Designing a minibinder against the energy transducer TonB

The target is the energy transducer TonB from Muribaculaceae.

Target sequence: MTVLGNQAVFVTLPSETLSQLKTKADEIRKHLFENYDPICEFPGGNGLLKEWLSANNRIPEGYKGHERVVVLFKVQPDGEITDAKMLKQSKNEAVNEGALRLVGEMPKFRVKYYTPKKMPVGMALPIVFKDPNAIYIR

Starting binder: SYLSDEEKIKNYRMLIFLYENGILEEIYKSHQFDPFTEEGEEKEFLIFKEYFKENPDIYEKFLKENQ

A model of the two together, with the target as the first chain:
Amino acid sequence: MTVLGNQAVFVTLPSETLSQLKTKADEIRKHLFENYDPICEFPGGNGLLKEWLSANNRIPEGYKGHERVVVLFKVQPDGEITDAKMLKQSKNEAVNEGALRLVGEMPKFRVKYYTPKKMPVGMALPIVFKDPNAIYIR
Amino acid sequence: SYLSDEEKIKNYRMLIFLYENGILEEIYKSHQFDPFTEEGEEKEFLIFKEYFKENPDIYEKFLKENQ
């Protein structure tokens, strides 16, 4: 029993329904993606970042201070770290050199984009330098 | 293309259902793909099917609403 030739007679053709559903789906996708920044993180998360920084520290020899510096860098879409520079620097250039070297040695970051256009992600990393031999009062 | 028209219709119905039930946002945050490409839509469809396989009660509701 052929209703009126192959399939062209029925008004319920998939392409018509497909177009309406696609429009609704794309509106939802756009709404959700406009509200989400990319995920950009050290592989395994912030806890592993802390462990990595501790294990790979660049504390200058004989350092007696206690200070916090901040390094700015970009994470490329493939996770590569580029363009590292000091945002908050030390007067001690050995600390600044250590911070920049530490950032440059980090593994590729995990990056997840919610948009089709993948721009580098700007990151700021605070790093604490302190005298490894300091004796703390309880 | 990567998905047939029938598969695309099912994928869009799954997407809309998951959004209306407050689930889609978490799926998008927990997976990496670009739903605005045909390759990304194929991956999206696989992700939705895996979600429903893991959540059969939610899949039953989807089937009831989207026959």
């Amino acid at each position: 029993m052929t209703v009126l030739g192959n399939q062209a007679v029925f008004v319920t053709l998939p392409s018509e329904t497909l177009s309406q559903l696609k429009t609704k789906a794309d509106e939802i996708r756009k709404h959700l993606f406009e509200n989400y920044d990319p995920i950009c993180e050290f592989p395994g998360g912030n806890g592993l970042l802390k462990e990595w920084l501790s294990a790979n520290n660049r504390i200058p020899e004989g350092y007696k201070g206690h200070e916090r510096v901040v390094v700015l860098f970009k994470v490329q879409p493939d996770g590569e770290i580029t363009d590292a520079k000091m945002l908050k620097q030390s007067k001690n250039e050995a600390v600044n050199e250590g911070a920049l070297r530490l950032v440059g040695e980090m593994p590729k970051f995990r990056v997840k984009y919610y948009t089709p256009k993948k721009m580098p992600v700007g990151m700021a990393l605070p790093i604490v330098f302190k005298d490894p031999n300091a004796i703390y009062i309880r | 293309s990567y998905l047939s028209d029938e598969e695309k219709i099912k994928n869009y119905r799954m997407l809309i259902f998951l959004y209306e039930n407050g689930i889609l946002e978490e799926i998008y945050k927990s997976h990496q793909f670009d739903p605005f490409t045909e390759e990304g839509e194929e991956k999206e469809f696989l992700i939705f099917k895996e979600y429903f396989k893991e959540n059969p009660d939610i899949y039953e509701k989807f089937l009831k609403e989207n026959q």

Every structure and every effect on binding described here comes from a computer prediction, and none has been measured.

1. The starting binder is the first template, and it receives N11R, I16G and F36W. Binder N11 grazes target R29, I16 rests on target K24, and F36, in a loop, lies against target R29 and F33. Computed binding goes down. W36 spreads over target D26, R29, K30 and P116 but leaves F33, while R11 has no lasting partner and G16 hardly reaches target I28. Glycine may cost both packing and helix stability, though no swap is tested alone.

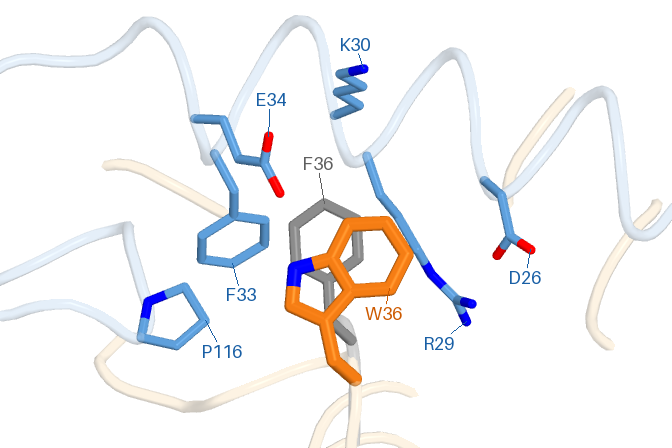
F36W beside target D26, R29, K30, F33 and P116, with the old side chain gray, the new one orange and target residues blue. These views use one predicted model apiece and draw its polar contacts as dashes; a bond that most other predictions lack is treated as absent in the text.

2. This mutant pairs I9L with E41Y. Binder I9 sits against target L18 and L21, and E41 forms a salt bridge with target R29 near the like-charged D26. The modelled interface deteriorates. The binder can no longer be placed reliably, so its new contacts are unknown. Losing the charge pair is one possible cause.

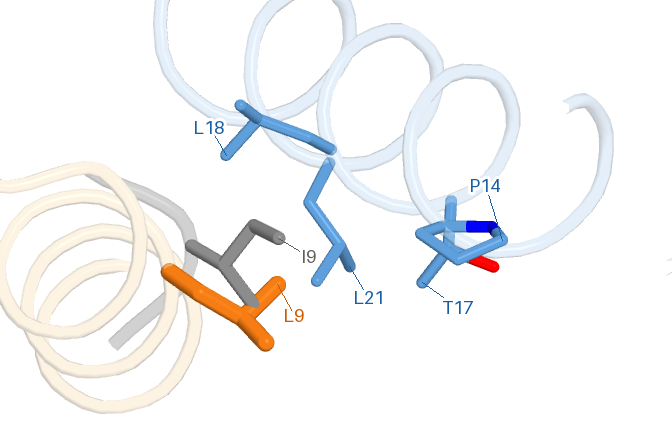
I9L near target L18 and L21.

3. The single swap F36I replaces the ring that lies on target R29 and F33. It is predicted to be tolerated, and the template stays. I36 makes no lasting contact, but the binder shifts, bringing its E25, Y28 and H31 to target L32, P116 and K118, respectively. These contacts may compensate for the ring.

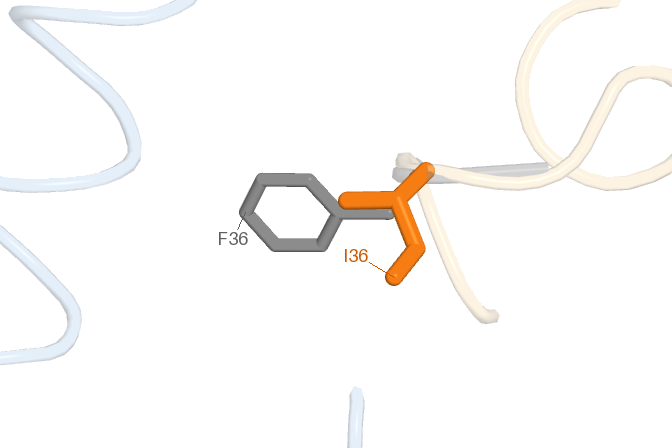
F36I, with the old binder laid onto the new pose.

4. I9L, Y12I and L15M all fall in the first helix. On the target, I9 touches L18 and L21; Y12 covers those two plus K22 and A25; and L15 meets A25, I28 and R29. Computed binding goes down sharply, and no dependable binding mode emerges. Isoleucine may be unable to replace the broad tyrosine ring, but the three effects cannot be separated.

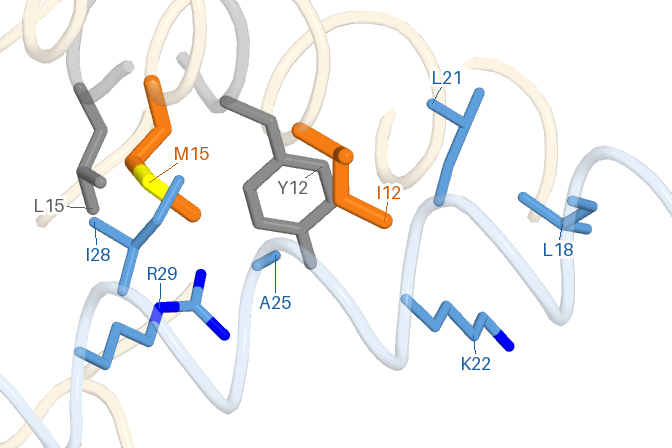
Y12I and L15M along target L18, L21, K22, A25, I28 and R29.

5. Next come Q32G and K43L. Binder Q32, in the loop, brushes target K112 and Y113, while K43, in the third helix, has no stable partner. The modelled interface improves, and this mutant becomes the template. The binder repositions, its G32 and S30 form backbone hydrogen bonds with target G122, and L43 settles on target V70, A124 and P126. Backbone pairing may help, as may removing a charge beside this nonpolar patch.

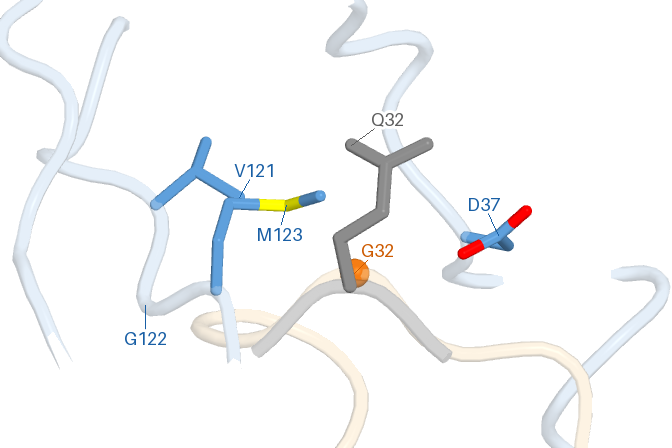
Q32G near target V121, G122 and M123, with the old binder laid onto the new pose.

6. The swaps are Y19I, S30R and E65D. Binder Y19 leans on target I28 and L32, S30 bonds to the backbone of target G122, and E65 skims target T12. Together they are predicted to be highly damaging. With no trustworthy placement of the binder, contacts cannot explain why, although lost ring packing or crowding by arginine is plausible.

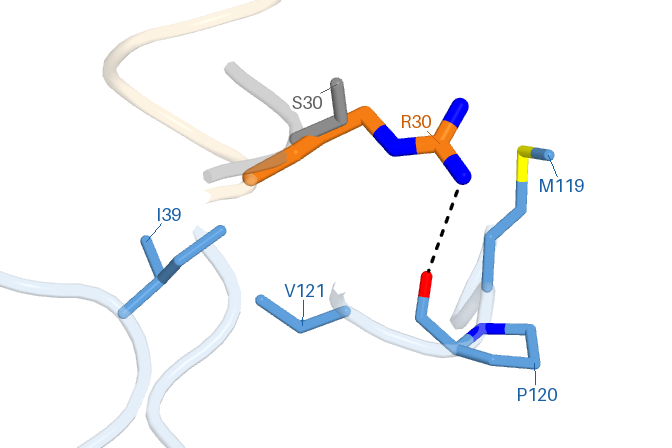
S30R near target I39, M119, P120 and V121.

7. E44P, F45L and E50F alter the third helix. Binder E44 pairs with target R29, which F45 grazes, and E50 lies on target K85 and L87, forming a salt bridge with the lysine. This set is predicted to diminish binding. F50 reaches target L72 as well, but both salt bridges vanish, as does the bond from binder S30 to target G122. Proline may also distort the helix.

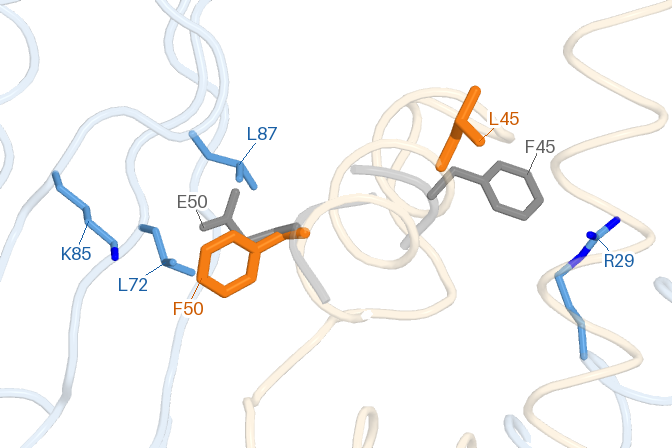
E50F and F45L with target R29, L72, K85 and L87.

8. L46M changes a third-helix leucine that rests on target V70. Computed binding goes down. Methionine keeps that contact and adds target L87, while binder E50 stops packing against target K85. The branched, less flexible leucine probably fits better, despite having fewer partners.

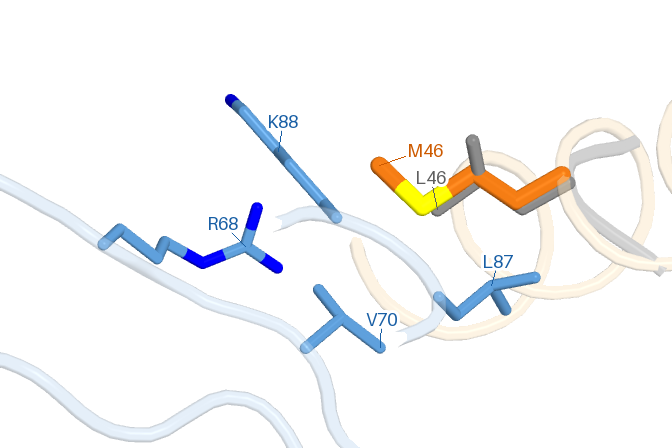
L46M beside target V70 and L87.

9. E25Q removes the charge from a second-helix residue lying against target L32. The swap is predicted to be damaging. Q25 only skims that leucine. Since the two side chains are similar in size, the charge may matter, though no salt bridge accounts for it.

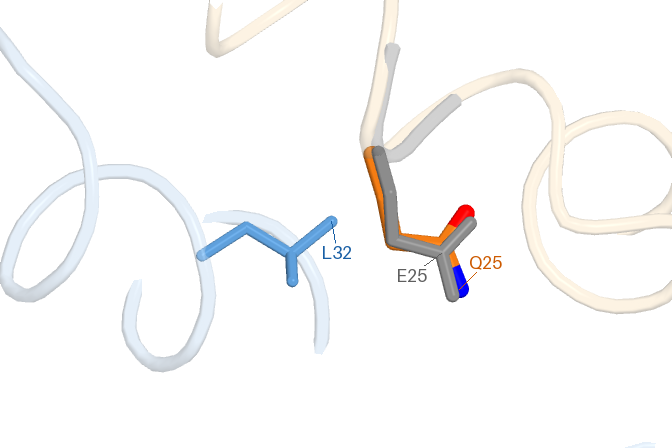
E25Q beside target L32.

10. This mutant combines L15G, L24I and L43A. Binder L15 contacts target A25, I28 and R29; L24 touches target L32; and L43 covers target V70, A124 and P126. Computed binding goes up, and all three swaps enter the template. I24 keeps its partner, G15 has none, and A43 just reaches target A124. Binder Y2 and Y12 gain contacts with target R68 and R29, respectively. Smaller side chains may let neighbours settle closer, and a large one at binder position 43 appears unnecessary.

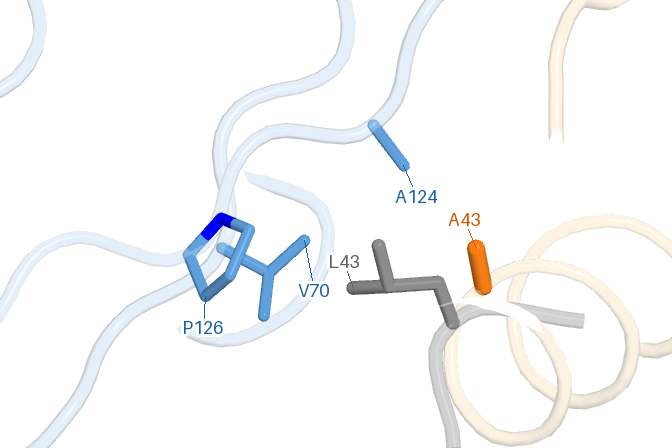
L43A facing target V70, A124 and P126.

11. E42W replaces a third-helix glutamate that forms salt bridges with target R68 and K88. The modelled interface deteriorates severely. Tryptophan lies against target R68, V70 and P126, but this packing apparently cannot replace an acid held between two basic side chains.

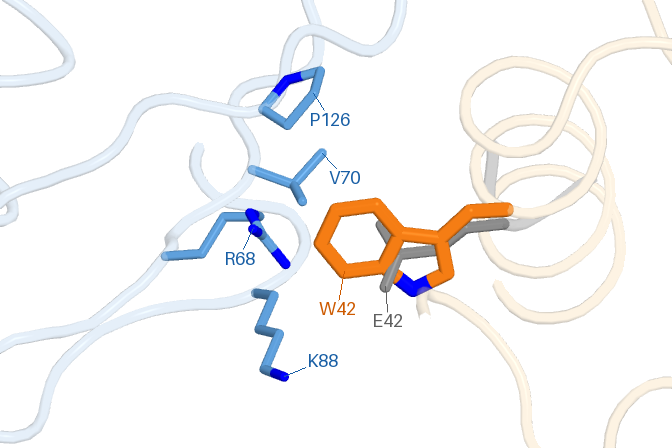
E42W among target R68, V70, K88 and P126.

12. E25F and D34E change residues that rest on target Y36 and F33, respectively. The pair is predicted to diminish binding greatly. F25 covers target L32 and Y36, E34 only grazes target N46, and the binder shifts so that its S30, H31 and G32 all leave target G122. Losing that backbone pairing probably outweighs the added packing.

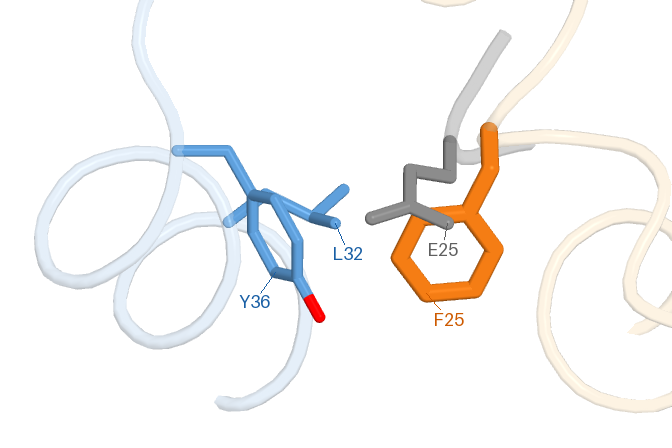
E25F beside target L32 and Y36, with the old binder laid onto the new pose.

13. Here R13P accompanies L63H. Binder R13, in the first helix, touches target L21, whereas L63, in the fourth, makes no lasting contact. Computed binding goes down steeply. Neither new residue engages the target, the binder moves, and its Y12 loses target R29. Proline lacks the backbone hydrogen a helix needs and is the likelier culprit, though H63 could disturb the fold.

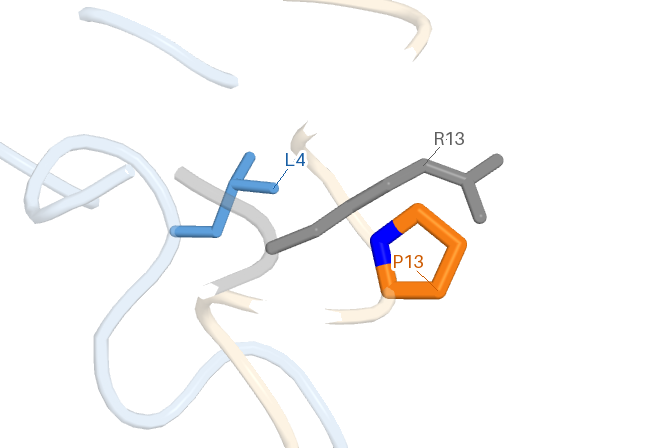
R13P near target L4, with the old binder laid onto the new pose.

14. G32Q returns glutamine to the loop, where glycine bonds to the backbone of target G122. The swap is predicted to boost binding and joins the template. Q32 keeps that bond, nestles against target Y36, P38 and C40, and hydrogen-bonds to the backbone of target I39 and C40. The repositioned binder seems to offer glutamine a site it lacked at the start. This suggests that the gain in mutant 5 owes more to replacing K43 than to glycine.

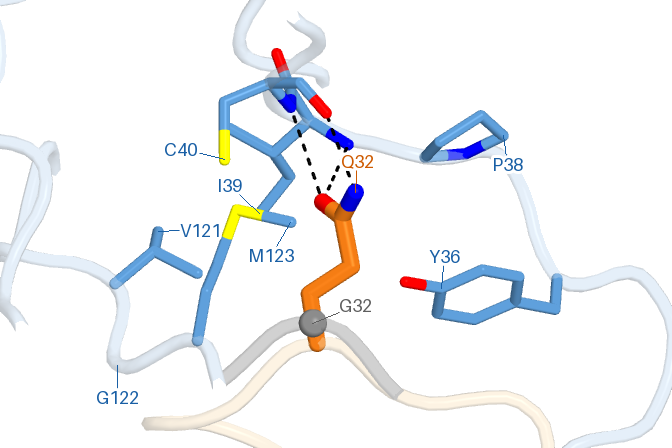
G32Q with target Y36, P38, I39, C40 and G122.

15. S1E and Y28H alter the binder's first residue, which brushes target R68, and a second-helix ring lying on target L32. The modelled interface deteriorates badly. E1 gains a salt bridge with target K88, while H28 meets target F33 instead of L32. Binder Y2, D34 and F36 lose their packing on target R68, F33 and R29, respectively. The smaller, more polar histidine may support the loop poorly, but either swap could be responsible.

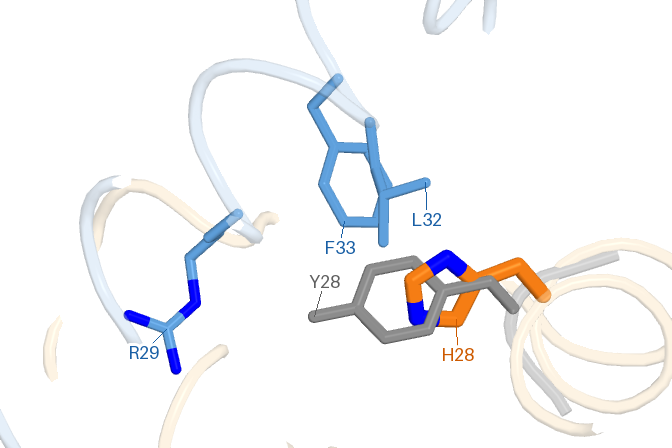
Y28H near target R29, L32 and F33.

16. E50V replaces the glutamate that lies on target L87 and pairs with target K85. Computed binding is about unchanged, and the template is kept. Valine only brushes those residues, so this salt bridge appears to contribute little, unlike those of binder E42.

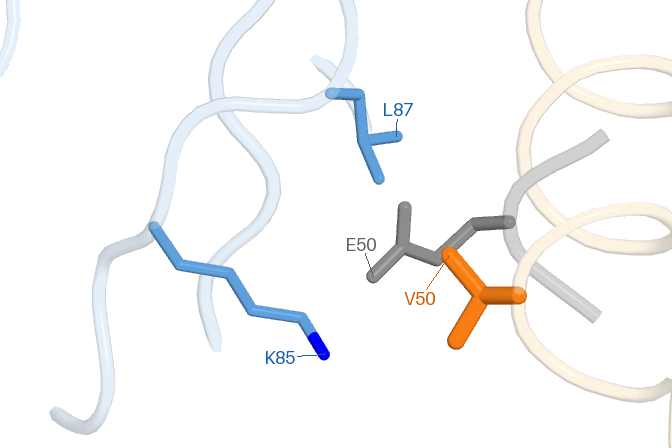
E50V beside target K85 and L87.

17. The swaps are I16V, E20M and L46M. Binder I16 touches target K24 and I28, E20 has no regular partner, and L46 sits on target V70, L87 and K88. The combination is predicted to be damaging. V16 and M20 both reach target F10, but V16 leaves target K24, M46 leaves target V70, and binder E42 loses its bridge to target K88. L46M, unfavorable alone in mutant 8, may explain part of the decline.

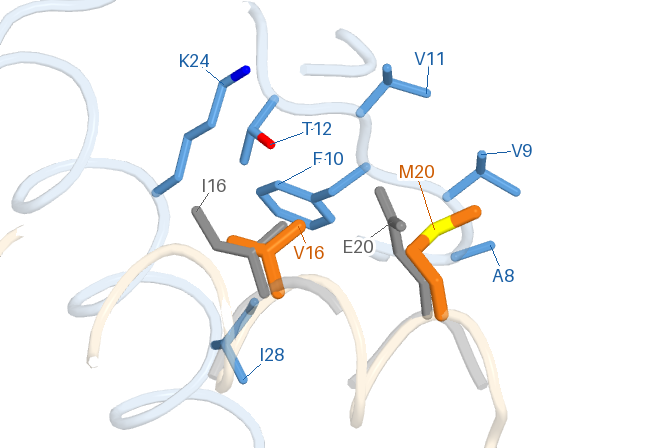
I16V and E20M near target F10, T12, K24 and I28.

The best design is mutant 14, whose predicted binding is far better than that of the starting binder. With Q32 restored, its net swaps are L15G, L24I and K43A.

Final binder: SYLSDEEKIKNYRMGIFLYENGIIEEIYKSHQFDPFTEEGEEAEFLIFKEYFKENPDIYEKFLKENQ

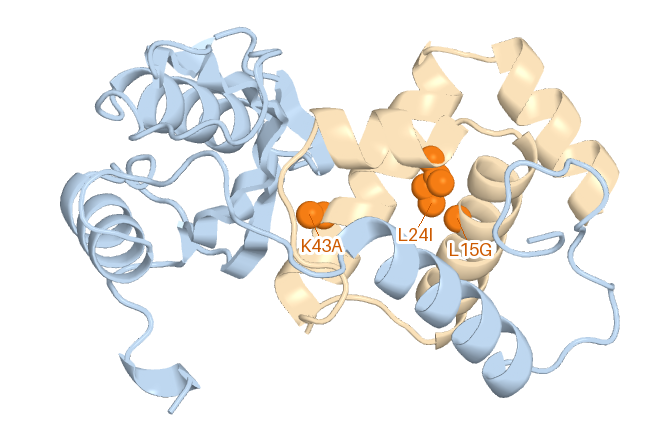
The final complex, with the target pale blue, the binder pale orange and side chains that differ from the start as orange spheres.

The predictions favor a binder that covers the target helix from L18 to F33 with aromatic and aliphatic side chains, here I9, Y12, I16, Y19, I24 and Y28. They favor backbone pairing of binder positions 30 and 32 with target G122, with glutamine at 32 to reach the backbone of target I39 and C40. The binder's third helix does best with an acid at 42 for target R68 and K88, leucine at 46 against target V70, and a nonpolar residue at 43, where alanine suffices. Binder E41 and E44 pair with target R29, though neither is tested alone, and glutamate is preferred to glutamine at binder position 25.

Binder positions 36 and 50 each accept a smaller aliphatic residue. The predictions argue against methionine at 46, against trading the charge at 42 for bulk and, less directly, against prolines in the contacting helices, replacing the interface tyrosines, or pulling the loop away from target G122.